# Substitutions in a nanobody against a phage protein

The surface this nanobody covers, on a phage protein from Pseudomonadota, is mostly helical and mixes hydrophobic and charged side chains beside a short loop.

Target: MQKLTLDYIKSLIVNADYQRFGDALTVCVLTLKNGFTVTGESACINKADFDADIGQKIAYDNAVEKIWQLEGYLAVQRKYEAAL

Starting nanobody: DVQLVESGGGLVQAGGSLRVSCAASGRTDSIRTMGWFRQAPGKEREFVAAISLISDSTYYADSVKGRFTISRDSAKNTVYLQMNSLKPEDTAVYYCAAGLKNDLFHSRSSSSYSYWGQGTQVTVSS

All structures and outcomes here come from computation, not experiment. Numbering is sequential along each chain, not an antibody scheme. Target residues are always called so; the rest are the binder's. Each mutant is compared with the parent sequence, the best design so far.

## 1. Y59V and L104H

Problem. Y59 in CDR2 rests on target I54 and K57, and L104 in CDR3 on target I58 and D61. Is the Y59V/L104H mutant predicted to bind better, worse or the same?

Solution. About the same, so the parent stays. V59 keeps only target I54, H104 hydrogen-bonds to target N62, and D56 loses its salt bridge to target K10. Gains and losses may cancel.

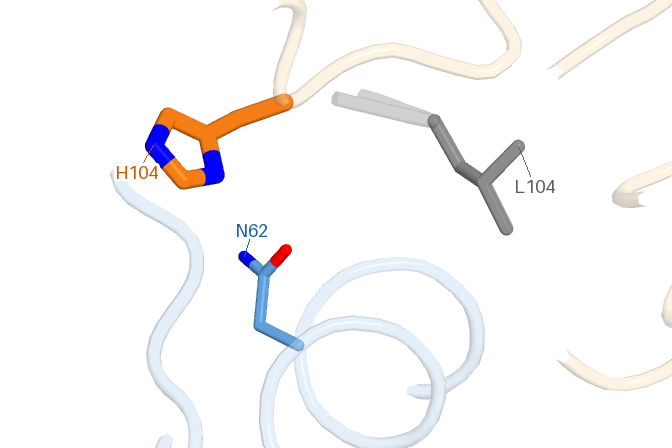
L104H beside target N62, with the old binder laid onto the new pose (old side chain gray, new orange, target blue). Here and below, any dashes link polar atoms that lie close in one sampled model; the description keeps to bonds found in a majority of the models.

## 2. S52E and Y59F

Problem. S52 in CDR2 grazes target D61, while Y59 lies against target I54 and K57. What is the predicted impact of S52E with Y59F?

Solution. Binding strength is expected to fall, and no reliable pose emerges. Glutamate may repel target D61, though the lost tyrosine hydroxyl could also matter.

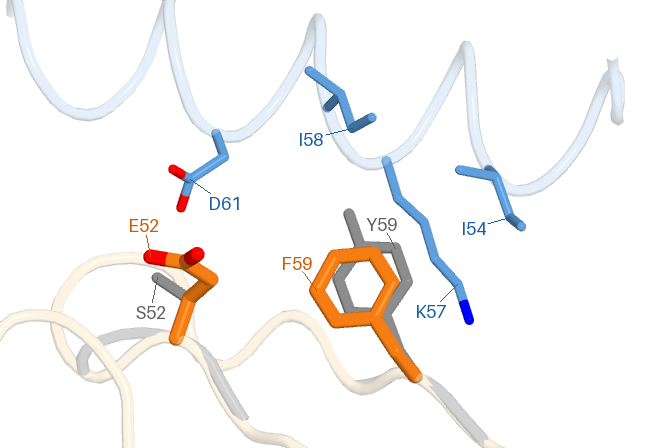
Y59F and S52E laid onto the parent's pose, near target I54, K57 and D61.

## 3. S52P and Y59W

Problem. Do S52P and Y59W, at those same sites by target D61 and target I54 and K57, weaken the modelled interaction?

Solution. Yes, it weakens, and the binder's placement is uncertain. Proline might distort CDR2, or tryptophan might be too bulky.

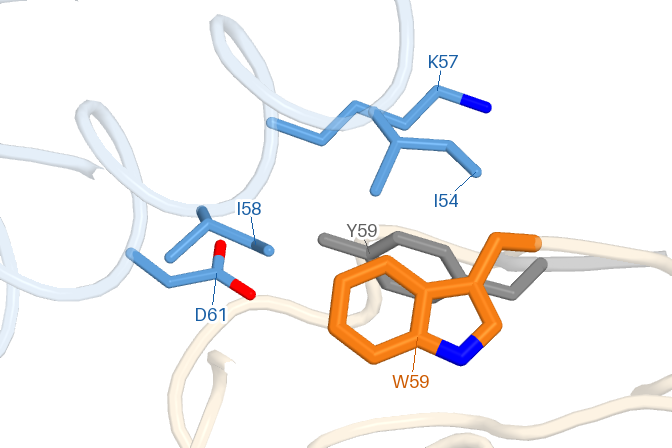
Y59W near target I54, K57, I58 and D61.

## 4. S55N and N102H

Problem. S55 in CDR2 sits against target Y60 and D61, hydrogen-bonding to the latter. N102 in CDR3 brushes target D61 and E65. Is S55N/N102H a stronger binder in the model?

Solution. No, it is predicted to be weaker, with no dependable pose. Asparagine may not fit serine's niche, but the substitutions cannot be separated.

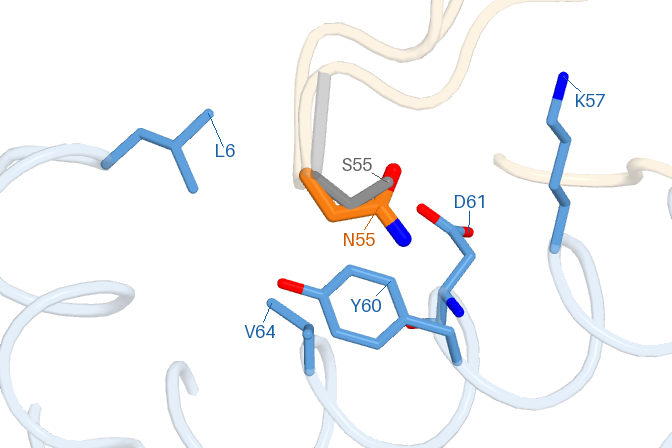
S55N laid onto the parent's pose, near target Y60, D61 and V64.

## 5. N102Y and R108Y

Problem. N102 only skims target D61 and E65, as R108 in CDR3 does target I54. What do N102Y and R108Y do to predicted affinity?

Solution. They leave computed affinity about level, and neither is kept. Y102 lies on target E65 and Q69, with a backbone hydrogen bond to the glutamate, and Y108 meets target I54. Packing lost at target D61 may offset this.

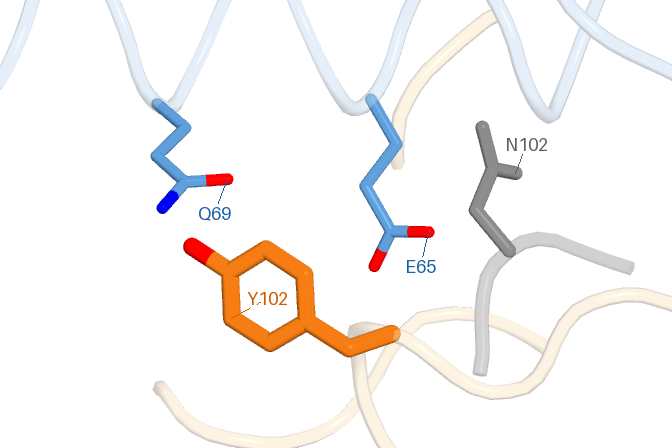
N102Y beside target E65 and Q69, with the old binder laid onto the new pose.

## 6. S52Y and I54S

Problem. S52 is near target D61. The binder's I54, in CDR2, leans on target E65 and makes a backbone hydrogen bond to target W68. How does S52Y/I54S compare with the parent?

Solution. Predicted binding is worse, and the pose is unresolved. Tyrosine could crowd position 52, while serine gives up isoleucine's packing surface.

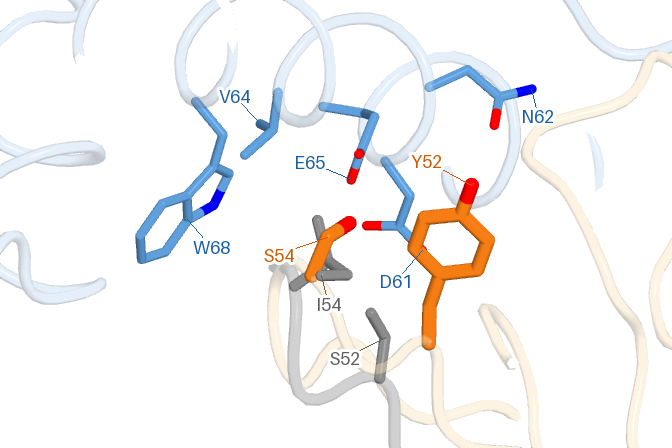
I54S and S52Y near target D61, E65 and W68.

## 7. S57K and F105M

Problem. S57 in CDR2 lightly touches target K57 and Y60, and F105 in CDR3 sits on target C44 and I58. Identify the predicted impact of S57K with F105M.

Solution. Computed binding decreases, without a trustworthy pose. The new lysine may repel target K57, and methionine lacks the ring's flat face.

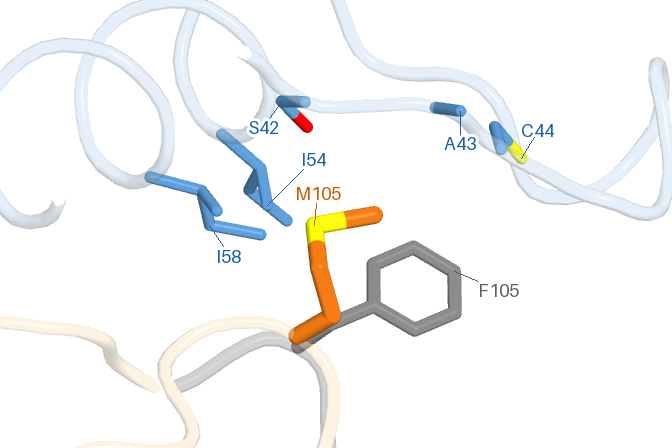
F105M laid onto the parent's pose, near target C44, I54 and I58.

## 8. S55R

Problem. S55 nestles against target Y60 and hydrogen-bonds to target D61. Does S55R weaken the predicted interaction?

Solution. Yes, the model finds it weaker and cannot place it with confidence. Although arginine complements aspartate's charge, this site probably has room only for a small side chain.

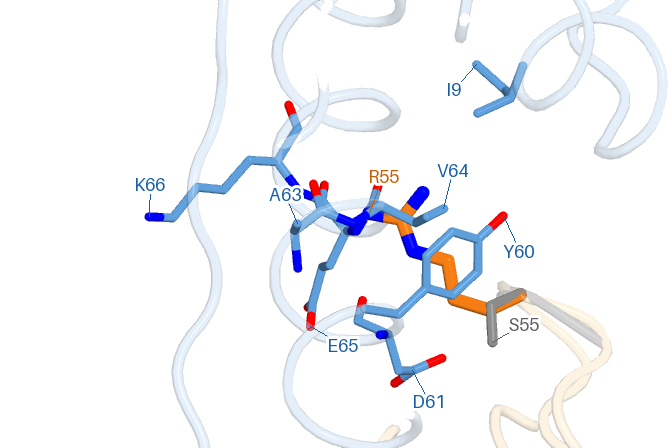
S55R laid onto the parent's pose, near target Y60, D61, V64 and E65.

## 9. L53W and D56Q

Problem. In CDR2, L53 grazes target L6, while D56 rests on that leucine and forms a salt bridge with target K10. Is L53W/D56Q predicted to be stronger?

Solution. No, it is expected to bind more weakly, and its pose is uncertain. Glutamine cannot form the salt bridge, but mutant 1 loses that at no net cost, so tryptophan's bulk may contribute.

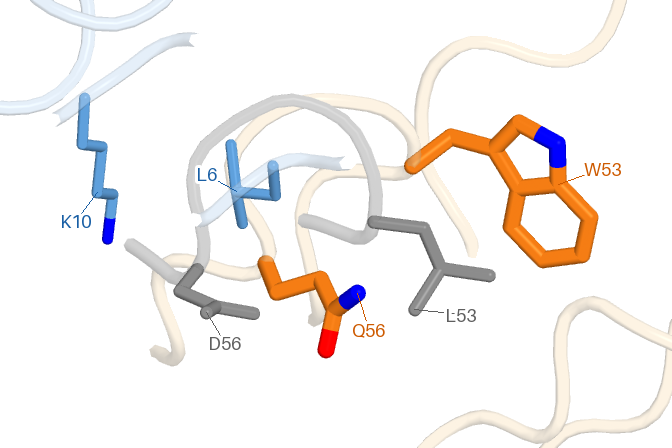
D56Q and L53W near target L6 and K10.

## 10. S52K and N102H

Problem. S52 and N102 both brush target D61, and N102 also target E65. What does S52K with N102H do to modelled affinity?

Solution. Predicted affinity drops, with no settled pose. Opposite charges at 52 both appear in weaker mutants, suggesting that size matters, though N102H could be responsible here.

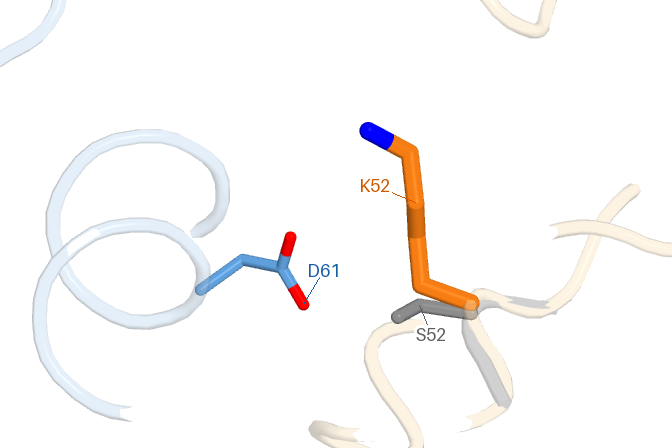
S52K laid onto the parent's pose, near target D61.

## 11. S52D and Y59Q

Problem. S52 borders target D61, and Y59 covers target I54 and K57. Is S52D/Y59Q predicted to be better, worse or the same?

Solution. Worse, and the model offers no reliable pose. Aspartate may be both too large and unfavorably charged, while glutamine supplies less hydrophobic surface than tyrosine.

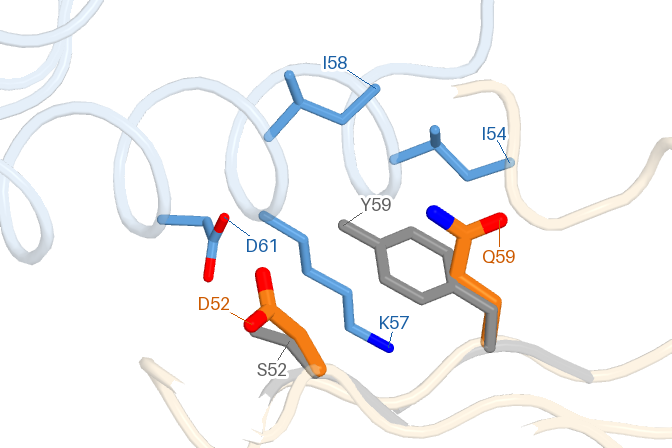
Y59Q and S52D laid onto the parent's pose, near target I54, K57 and D61.

## 12. S57T and F105Y

Problem. S57 makes slight contact with target K57 and Y60, and F105 lies on target C44 and I58. What impact are S57T and F105Y expected to have?

Solution. Predicted binding strength increases, and both enter the parent sequence. T57 packs against target K57. Y105 keeps the ring's contacts, adds target S42 and A43, and hydrogen-bonds to the backbone of target A43 and C44. The added methyl and hydroxyl could each help.

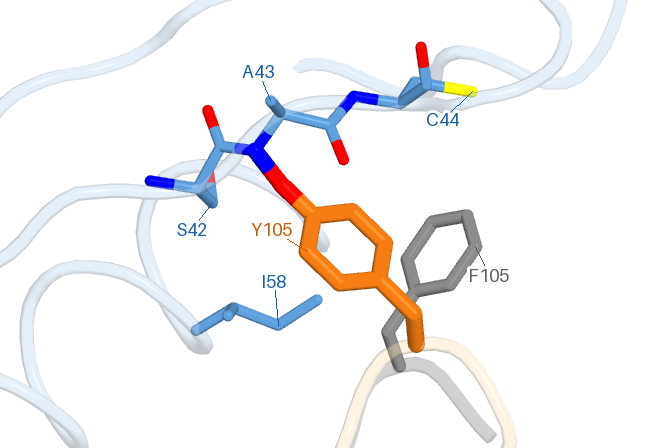
F105Y beside target S42, A43, C44 and I58.

## 13. R32K and N102R

Problem. R32 in CDR1 skims target E65. In the current parent, N102 hydrogen-bonds to target D61, N62 and E65. Do R32K and N102R weaken the computed interaction?

Solution. No, it is predicted to tighten, and both are carried forward. R102 forms a salt bridge with target D61, hydrogen-bonds to target N62 and lies along target E65. K32 makes no lasting contact, so arginine's fit to this acidic patch is the likelier, though unproven, cause.

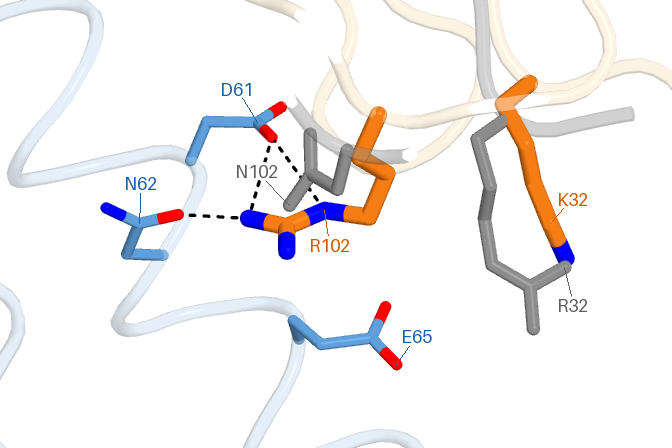
N102R and R32K with target D61, N62 and E65.

## 14. Y59L and Y105F

Problem. Y59 rests on target I54 and K57. Y105 touches target A43 and I58, hydrogen-bonding to the alanine's backbone. Is Y59L/Y105F a stronger binder in the model?

Solution. Yes, it is predicted to be stronger and becomes the parent. L59 retains only target K57, and F105 only target I58. These sparser contacts do not explain the gain.

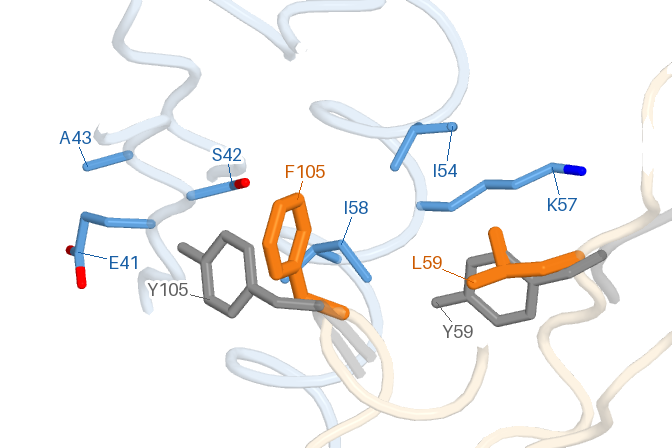
Y105F and Y59L near target A43, I54, K57 and I58.

## 15. S52P and I54Y

Problem. S52 now hydrogen-bonds to target D61. The binder's I54 packs against target V64 and E65, with its backbone bonded to target W68. What do S52P and I54Y do to predicted affinity?

Solution. They reduce it sharply in the model, leaving no credible pose. Proline removes the hydrogen-bonding hydroxyl, and tyrosine may crowd the target helix.

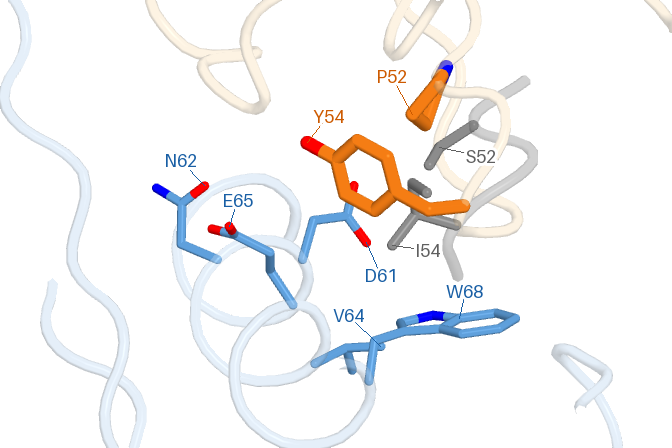
I54Y and S52P near target D61, V64, E65 and W68.

## 16. F105Y

Problem. F105 sits on target I58. Is the F105Y mutant predicted to bind better, worse or the same?

Solution. Better, and it becomes the parent. Y105 packs among target C44, I45, D49, I54 and I58, hydrogen-bonding to target D49 and the backbone of target I45. R108 gains a salt bridge to target D49, while R102 loses one to target E65. The hydroxyl probably anchors the ring at the loop. Since this undoes Y105F, the gain in mutant 14 seems to belong to Y59L.

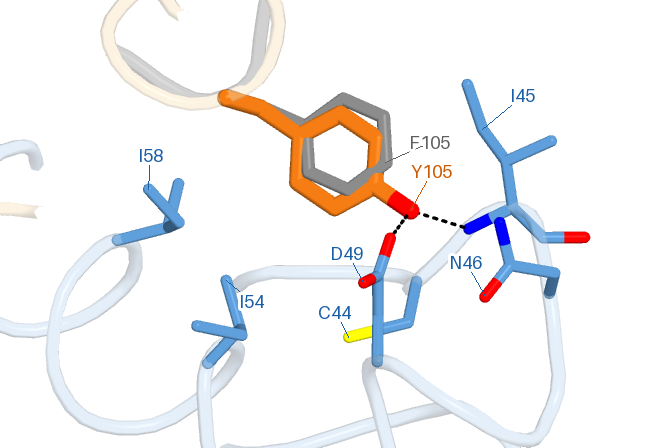
F105Y among target C44, I45, D49, I54 and I58.

## 17. S52N and Y105L

Problem. S52 hydrogen-bonds to target D61, and Y105 spans the site from target I45 and D49 to target I58. Identify the predicted impact of S52N with Y105L.

Solution. Modelled binding strength decreases. N52 preserves the hydrogen bond, whereas L105 merely brushes target I54 and I58. Losing the ring and hydroxyl is the likelier cause.

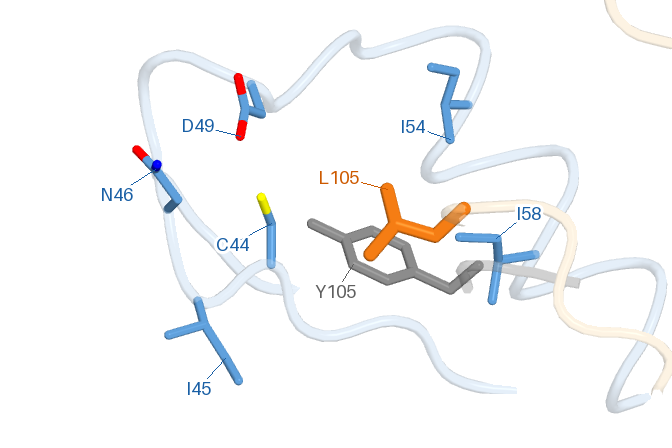
Y105L near target C44, I45, D49, I54 and I58.

## 18. I54R and L59Q

Problem. The binder's I54 meets target V64, E65 and W68, and L59 leans on target K57. Do I54R and L59Q weaken the predicted interaction?

Solution. No, it is essentially unchanged in the model, and the parent stays. R54 forms a salt bridge with target E65 and keeps the backbone bond to target W68. Perhaps offsetting this, Q59 makes only faint contact, D56 nears the like-charged target D7, and Y105 loses its hydrogen bonds.

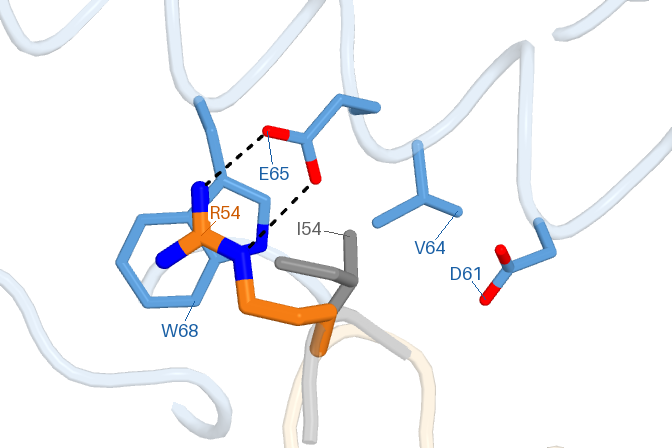
I54R near target V64, E65 and W68.

## 19. T57S and L59Y

Problem. T57 and L59 both rest on target K57. Is T57S/L59Y expected to be a stronger binder?

Solution. No, it is predicted to be far weaker. Both residues still touch target K57, and Y59 adds target I54, but Y105 trades its bonds to target I45 and D49 for one to the backbone of target A43. These CDR2 substitutions may shift how CDR3 sits.

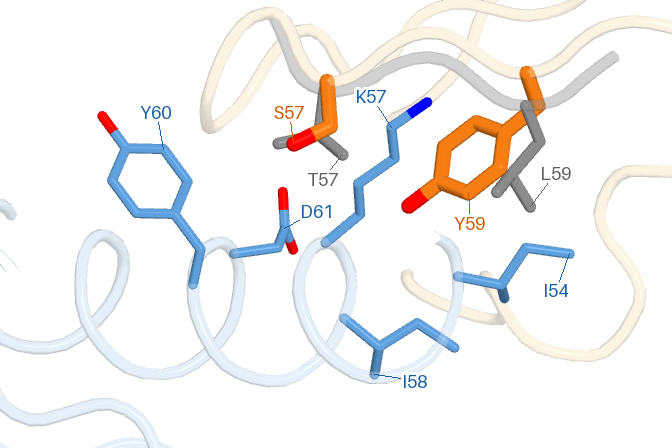
L59Y and T57S near target I54, K57 and Y60.

## What the predictions favor

The best design is mutant 16, carrying R32K, S57T, Y59L, N102R and F105Y. It is predicted to bind far better than the start, with a confidently modelled interface.

Final nanobody: DVQLVESGGGLVQAGGSLRVSCAASGRTDSIKTMGWFRQAPGKEREFVAAISLISDTTLYADSVKGRFTISRDSAKNTVYLQMNSLKPEDTAVYYCAAGLKRDLYHSRSSSSYSYWGQGTQVTVSS

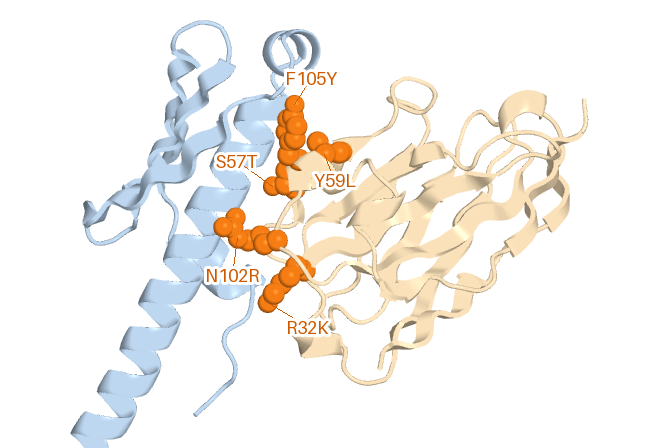
The final complex, with the target pale blue, the binder pale orange and side chains that differ from the start as orange spheres.

In CDR3, the predictions favor tyrosine at 105, whose ring covers target I54 and I58 while its hydroxyl can bond to the target's loop and D49. Arginine at 102 suits the acidic patch around target N62 and E65. L104 lies on target I58, and R108 pairs with target D49.

In CDR2, they favor small serines at 52 and 55 bonding to target D61, aspartate at 56 facing target K10, and threonine at 57 with leucine at 59 against target K57. Isoleucine at 54 packs on target V64 and E65, though arginine appears tolerated.

The predictions argue against arginine at 55 and, less firmly because the evidence comes from paired substitutions, against replacing S52, serine or tyrosine at 54, lysine at 57, and nonaromatic side chains at 105.